Biochemist: The target is the toxin component of a toxin-antitoxin system.

Target sequence: MDVSEALARLKFLMSHGQFQIVQRRSRMAMPVPVSLAKELVRQLTIKDFVKRERNRNNPLQFVWIFKTTDGQTYYIKFLFTEDYKKVIFISFHVDY

Starting antibody Fv: VH: QVQLVQSGAEVKKPGASVKVSCKASGYTFTLYAINWMRQAPGQGLEWMGLIYPNSGYTKYADKFQGRVTFTLDTSISTAYMELSRLRSDDTAVYYCARDEEGYPFFAYWGQGTLVTVSS VL: DVVMTQSPLSLPVTLGQPASISCRSSQSLQAYKGNNLLHWYLQKPGQSPQLLIYKASTRASGVPDRFSGSGSGTDFTLKISRVEAEDVGVYYCMQELKTPYTFGQGTKLEIK

Folding the sequences together gives this model.
Amino acid sequence: MDVSEALARLKFLMSHGQFQIVQRRSRMAMPVPVSLAKELVRQLTIKDFVKRERNRNNPLQFVWIFKTTDGQTYYIKFLFTEDYKKVIFISFHVDY
Amino acid sequence: QVQLVQSGAEVKKPGASVKVSCKASGYTFTLYAINWMRQAPGQGLEWMGLIYPNSGYTKYADKFQGRVTFTLDTSISTAYMELSRLRSDDTAVYYCARDEEGYPFFAYWGQGTLVTVSS
Amino acid sequence: DVVMTQSPLSLPVTLGQPASISCRSSQSLQAYKGNNLLHWYLQKPGQSPQLLIYKASTRASGVPDRFSGSGSGTDFTLKISRVEAEDVGVYYCMQELKTPYTFGQGTKLEIK
Repeated sequence: MDVSEALARLKFLMSHGQFQIVQRRSRMAMPVPVSLAKELVRQLTIKDFVKRERNRNNPLQFVWIFKTTDGQTYYIKFLFTEDYKKVIFISFHVDY
Repeated sequence: QVQLVQSGAEVKKPGASVKVSCKASGYTFTLYAINWMRQAPGQGLEWMGLIYPNSGYTKYADKFQGRVTFTLDTSISTAYMELSRLRSDDTAVYYCARDEEGYPFFAYWGQGTLVTVSS
Repeated sequence: DVVMTQSPLSLPVTLGQPASISCRSSQSLQAYKGNNLLHWYLQKPGQSPQLLIYKASTRASGVPDRFSGSGSGTDFTLKISRVEAEDVGVYYCMQELKTPYTFGQGTKLEIK
């Protein structure tokens, strides 16, 4: 999956409610409301793409990292389920 | 030391198929995609597609969709590219290359396999 | 498809002189904070391509520092500060934005 496909798939899944936001790993960051998360994902472009890396807990799975600015800079880290029918946000918070 | 070693040159008639092998060594085969490129004589490089050895996921360039198949034998760390219904304009050097941790820039290439298609 | 256009296609250079190769993409390759989805390869005569520069400006391992890459968005440049005989070959840019991954037409560098 290239970065253009990943971004398009993310937007599609987010707009169809096929997502989950995991909050437990970001105890020091303010949680982002779902309505804001949807708007931030909608505005994402390739200019916001930071990197793709292997998930350290499952090296067969890729993790995607984006940053976008809307008054504040937001850190967005996600992976797709194996069937690519759902996105799981590992991190979605303000990037201080 | 990372190494990709390809099978030898082949001469084929139009309408035949060719299967090129790419044996990997010096790294964990299942962690890196294998990409396939070709280069016609005196011409530039053309990406044909990729395969992820861990999942068997394949992506083919539209130009080759329906004629090319990528396969693996993970027990011997080997990738294969099969191109069917060969035409004279399929005459090229075929390369395998490894990606870099999911980034499609290629630091390691096979030595190339010349496939000649002639009547 | 993202179209990659190189210029010049033929580049005769005097030994010890600088060289510059241009690559232009049909779509922006710029990612976050100046990270660019563009890579440079050299194919020496009779050899497989070798990676020179990745992400527009980072030299691959073992590449001499006389090679540098620059640019962002749609316009990229590979520079050689002092051309040596071993630099002869065909230079290709390649985009990683989307499949099919596409290469420029190549720039053949020759010593004149």

Structural biologist: All structures and binding effects here are predictions from modelled interfaces, not measurements.

Biochemist: Numbering each chain sequentially, the first mutation is heavy E101D, in CDR-H3. The glutamate forms a salt bridge with target R54. What does a shorter acid do?

Structural biologist: The design ranks higher than the start and becomes the incumbent, the design that further mutations build on. Aspartate keeps the bridge to target R54. With one less methylene, it may give up less flexibility in making the same pairing.

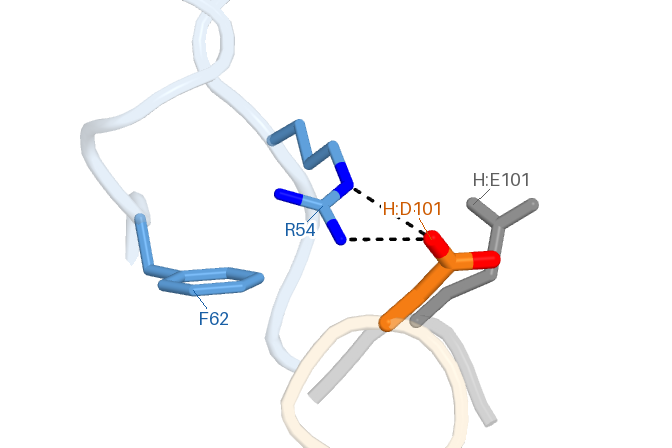
Heavy E101D beside target R54 and F62, with the old side chain gray, the new one orange and target residues blue. Throughout, dashed lines are the polar contacts of just the one model drawn; the discussion ignores those that don't recur across predictions.

Biochemist: Heavy Y32, in CDR-H1, only grazes target R54. How does Y32R fare?

Structural biologist: Predicted binding is weaker, so the tyrosine stays. The arginine finds no lasting contact with the target, and neighboring heavy L31 loses its packing against target P59. A positive charge may be unwelcome near target R54, or the ring may help shape the loop.

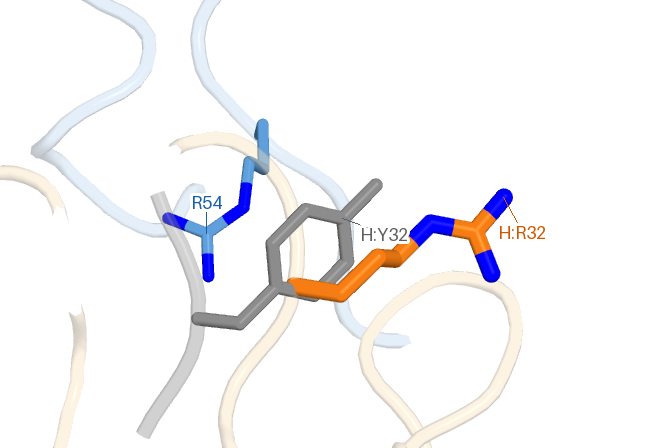
Heavy Y32R, shown with target R54.

Biochemist: Heavy L31 itself rests against target P59 and L60, and its backbone hydrogen-bonds to target R54. What about L31G?

Structural biologist: It ranks lower than the incumbent. The backbone bond survives, but glycine has no side chain to cover that target loop. Heavy N54 also leaves target L60, heavy D101 loses its salt bridge, and heavy Y103 stops packing against target R52. New contacts, from heavy S55 to target L60 and light K98 to target D2, apparently don't compensate. Leucine probably both buries nonpolar surface and steadies its surroundings.

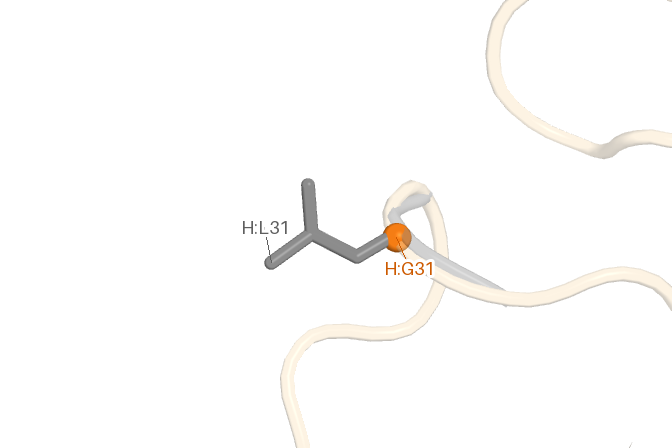
Heavy L31G, with the old binder laid onto the new pose.

Biochemist: In CDR-L1, light Y32 makes backbone-to-backbone hydrogen bonds with target K47 and F49 and lies against target D48, V50 and K67. What happens with Y32V?

Structural biologist: That design is expected to be a much weaker binder. It has no reliable placement on the target, so its contacts can't be read. A short, branched valine probably cannot span the surface the ring covers, where a target helix gives way to a strand.

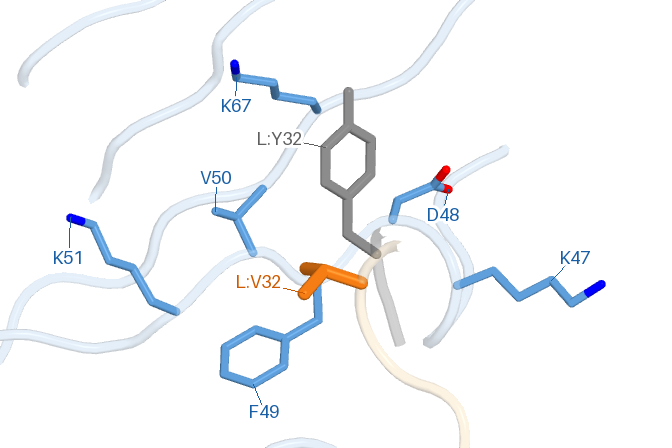
Light Y32V laid onto the earlier design's pose, with target K47 through K51 and K67.

Biochemist: Back to heavy Y32 and its glancing contact with target R54. How does an uncharged replacement, Y32I, compare?

Structural biologist: It is predicted to bind worse than the incumbent. Isoleucine still brushes target R54, but heavy D101 loses its bridge to that arginine, and light Y101 comes away from target D2. Since arginine and isoleucine both disturb other contacts, the tyrosine likely has a supporting structural role.

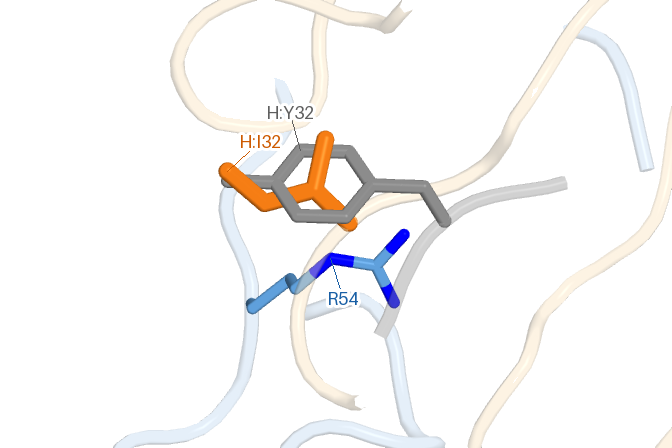
Heavy Y32I near target R54.

Biochemist: Light E96, in CDR-L3, forms a salt bridge with target R52. What follows from E96Q?

Structural biologist: Predicted binding is far weaker, and the modelled complex is too uncertain to assign contacts. Glutamine is about the size of glutamate but neutral, which suggests that the negative charge facing target R52 is what matters.

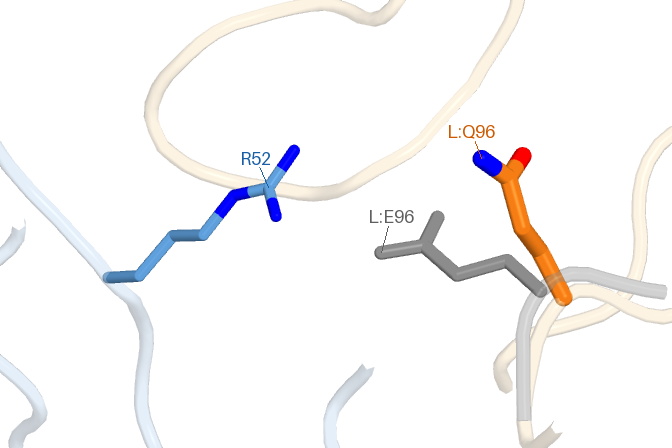
Light E96Q alongside target R52.

Biochemist: Heavy T30, in CDR-H1, just reaches target L60. What does T30L do?

Structural biologist: This design is predicted to bind better, so the incumbent now carries heavy T30L and E101D. The leucine still only skims target L60, and the contacts don't explain the gain. A nonpolar side chain may suit the edge of that nonpolar loop, but that is conjecture.

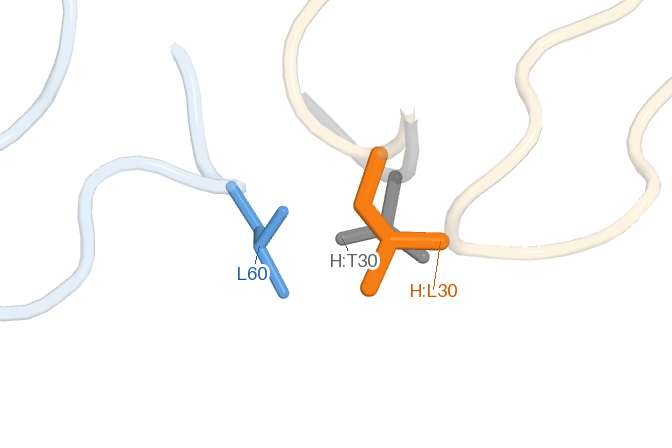
Heavy T30L next to target L60.

Biochemist: Light K98, in CDR-L3, leans against target S4. How about K98F?

Structural biologist: It ranks far lower, with no dependable binding arrangement to inspect. A rigid, hydrophobic ring may fit poorly beside the target's polar N-terminal stretch. The mutation also removes a positive charge that could complement target D2 and E5, and this design can't separate the two effects.

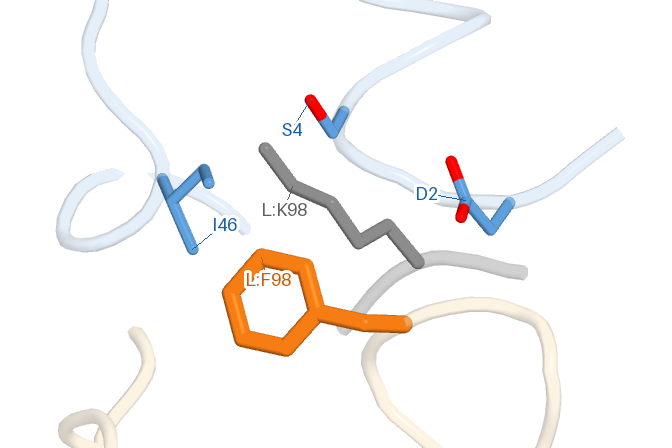
Light K98F with target D2, S4 and I46.

Biochemist: Heavy Y57, in CDR-H2, has no consistent contact with the target. Does Y57K change anything?

Structural biologist: Predicted binding is stronger, and heavy Y57K joins the incumbent. The lysine makes only marginal contact with target Y84, but nearby heavy K59 gains a salt bridge to target D2. The benefit may therefore be indirect, with the more positive loop settling better against the target's acidic N-terminal residues.

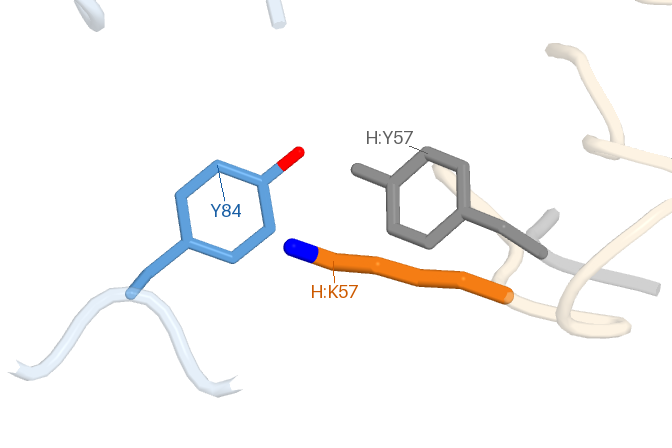
Heavy Y57K, shown with target Y84.

Biochemist: Light L97, in CDR-L3, sits against target I46 and shares a backbone-to-backbone hydrogen bond with target S4. What comes of L97F?

Structural biologist: The design is expected to be a weaker binder, so leucine stays. Phenylalanine bonds through its backbone to both target V3 and S4 and packs against target V3, S4 and I46. Light L37 also gains contact with target V3 and I46. These added contacts don't explain the drop, though accommodating the ring might strain the loop.

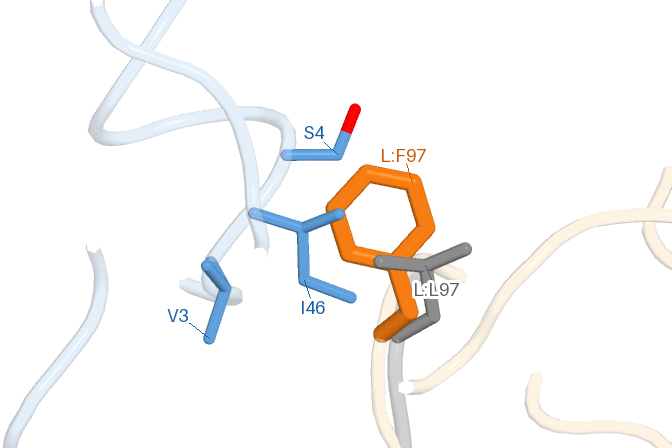
Light L97F among target V3, S4 and I46.

Biochemist: In the same loop, light T99 hydrogen-bonds to target D2 through both backbone and side chain. Where does T99R land?

Structural biologist: It ranks much lower than the incumbent. Arginine keeps the backbone bond and forms a salt bridge with target E5, but the side-chain bond to target D2 goes. So do the heavy K59 bridge to target D2 and the light L97 backbone bond to target S4. The long side chain seems to disrupt a network that a small hydroxyl fits.

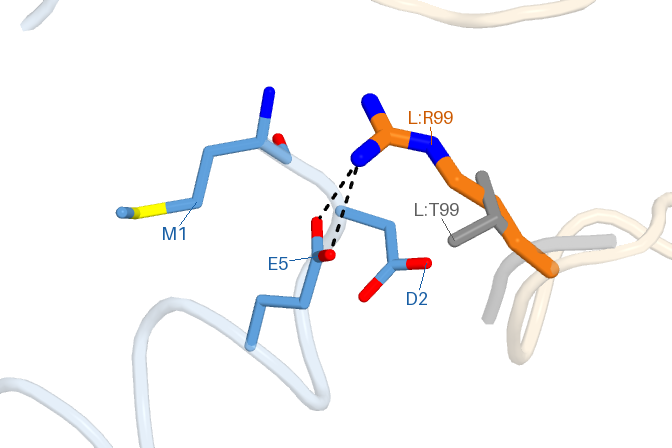
Light T99R with target M1, D2 and E5.

Biochemist: Light L37, in CDR-L1, lies against target F49. What is the prediction for L37N?

Structural biologist: It is predicted to bind far worse. Asparagine holds no stable contact with the target, and the antibody shifts position. Light A31 leaves target F49, light L97 loses its backbone bond to target S4, and heavy D101 no longer packs against target R54. A polar amide is probably a poor partner for the phenyl ring, whose hydrophobic contacts appear to help seat the antibody.

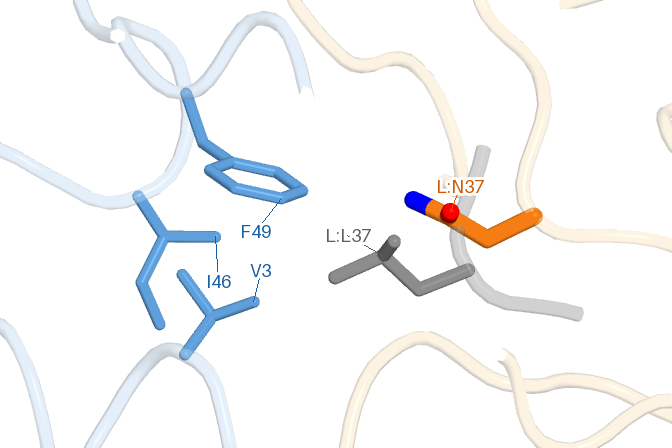
Light L37N beside target V3, I46 and F49.

Biochemist: Heavy N54, in CDR-H2, rests on target L60. And N54Y?

Structural biologist: Predicted binding is weaker. Tyrosine packs against the same leucine, so the contacts offer no clear reason. The larger side chain may add bulk without finding another partner.

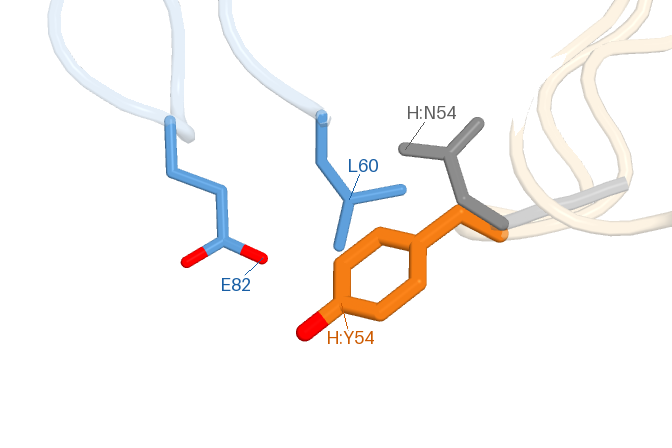
Heavy N54Y with target L60 and E82.

Biochemist: Returning to light L97, with its backbone bond to target S4 and its contact with target I46, how does L97M do?

Structural biologist: That design ranks lower. Methionine preserves both interactions, while heavy K59 gains packing against target E5 and loses its bridge to target D2. With phenylalanine also behind, leucine's particular shape seems to matter beyond its hydrophobicity.

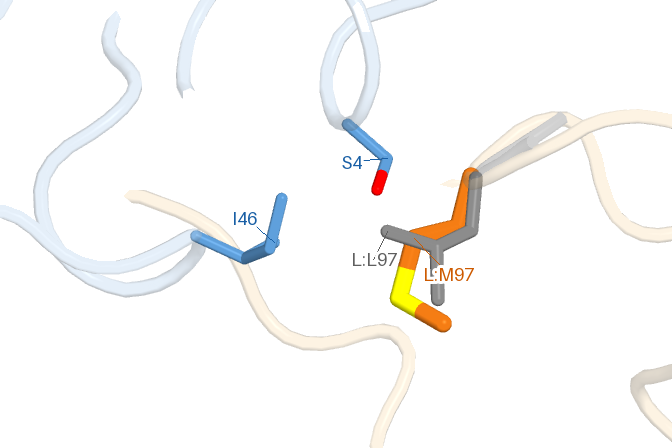
Light L97M near target S4 and I46.

Biochemist: Heavy K57 in the incumbent lightly brushes target Y84. What happens with K57W?

Structural biologist: It is expected to be a weaker binder, and lysine is retained. Tryptophan makes no persistent target contact, and the heavy K59 bridge to target D2 disappears. That bridge is present with lysine here and absent with either aromatic residue, which supports an indirect role for the lysine.

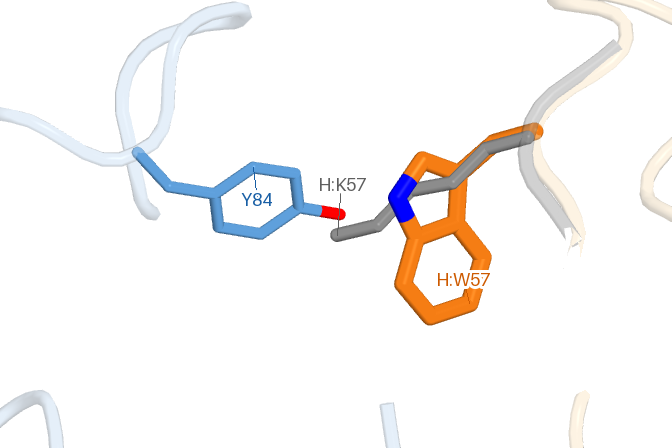
Heavy K57W alongside target Y84.

Biochemist: Which design is best overall?

Structural biologist: The one combining heavy T30L, Y57K and E101D with the starting light chain. It ranks far higher than the start, and its interface is predicted with moderate confidence.

Its sequence is: VH: QVQLVQSGAEVKKPGASVKVSCKASGYTFLLYAINWMRQAPGQGLEWMGLIYPNSGKTKYADKFQGRVTFTLDTSISTAYMELSRLRSDDTAVYYCARDEDGYPFFAYWGQGTLVTVSS VL: DVVMTQSPLSLPVTLGQPASISCRSSQSLQAYKGNNLLHWYLQKPGQSPQLLIYKASTRASGVPDRFSGSGSGTDFTLKISRVEAEDVGVYYCMQELKTPYTFGQGTKLEIK

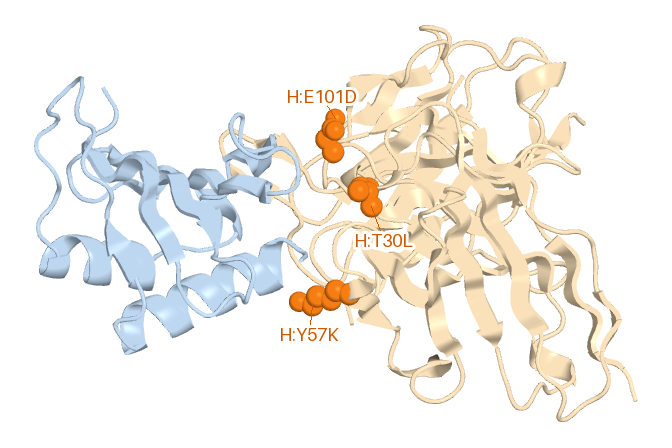
The whole final complex, with the target pale blue, the binder pale orange and heavy T30L, Y57K and E101D as orange spheres.

Biochemist: So what does this target want from a binder?

Structural biologist: The predictions favor acids facing the target's two strand arginines: light E96 for R52 and heavy D101 for R54, where aspartate outranks glutamate. Heavy G102 and Y103 add hydrogen bonds to target R52, although no design tests them.

They also favor well-fitted packing: the ring of light Y32 across target D48, V50 and K67, light L37 against target F49, light L97 against target I46, and heavy L31 over target P59 and L60. Around the target's N-terminal stretch, polar side chains are preferred, with the hydroxyl of light T99 on D2, light K98 beside S4, and heavy K59 bridging D2 and E5. At the margins, heavy L30, Y32, N54 and K57 outrank the alternatives tried, for reasons their direct contacts leave unclear.

The predictions argue against neutralizing light E96, shrinking light Y32 or heavy L31, making light L37 polar, or placing bulkier or longer side chains at light positions 97 to 99. In that loop, they favor preserving the existing fit over adding contacts.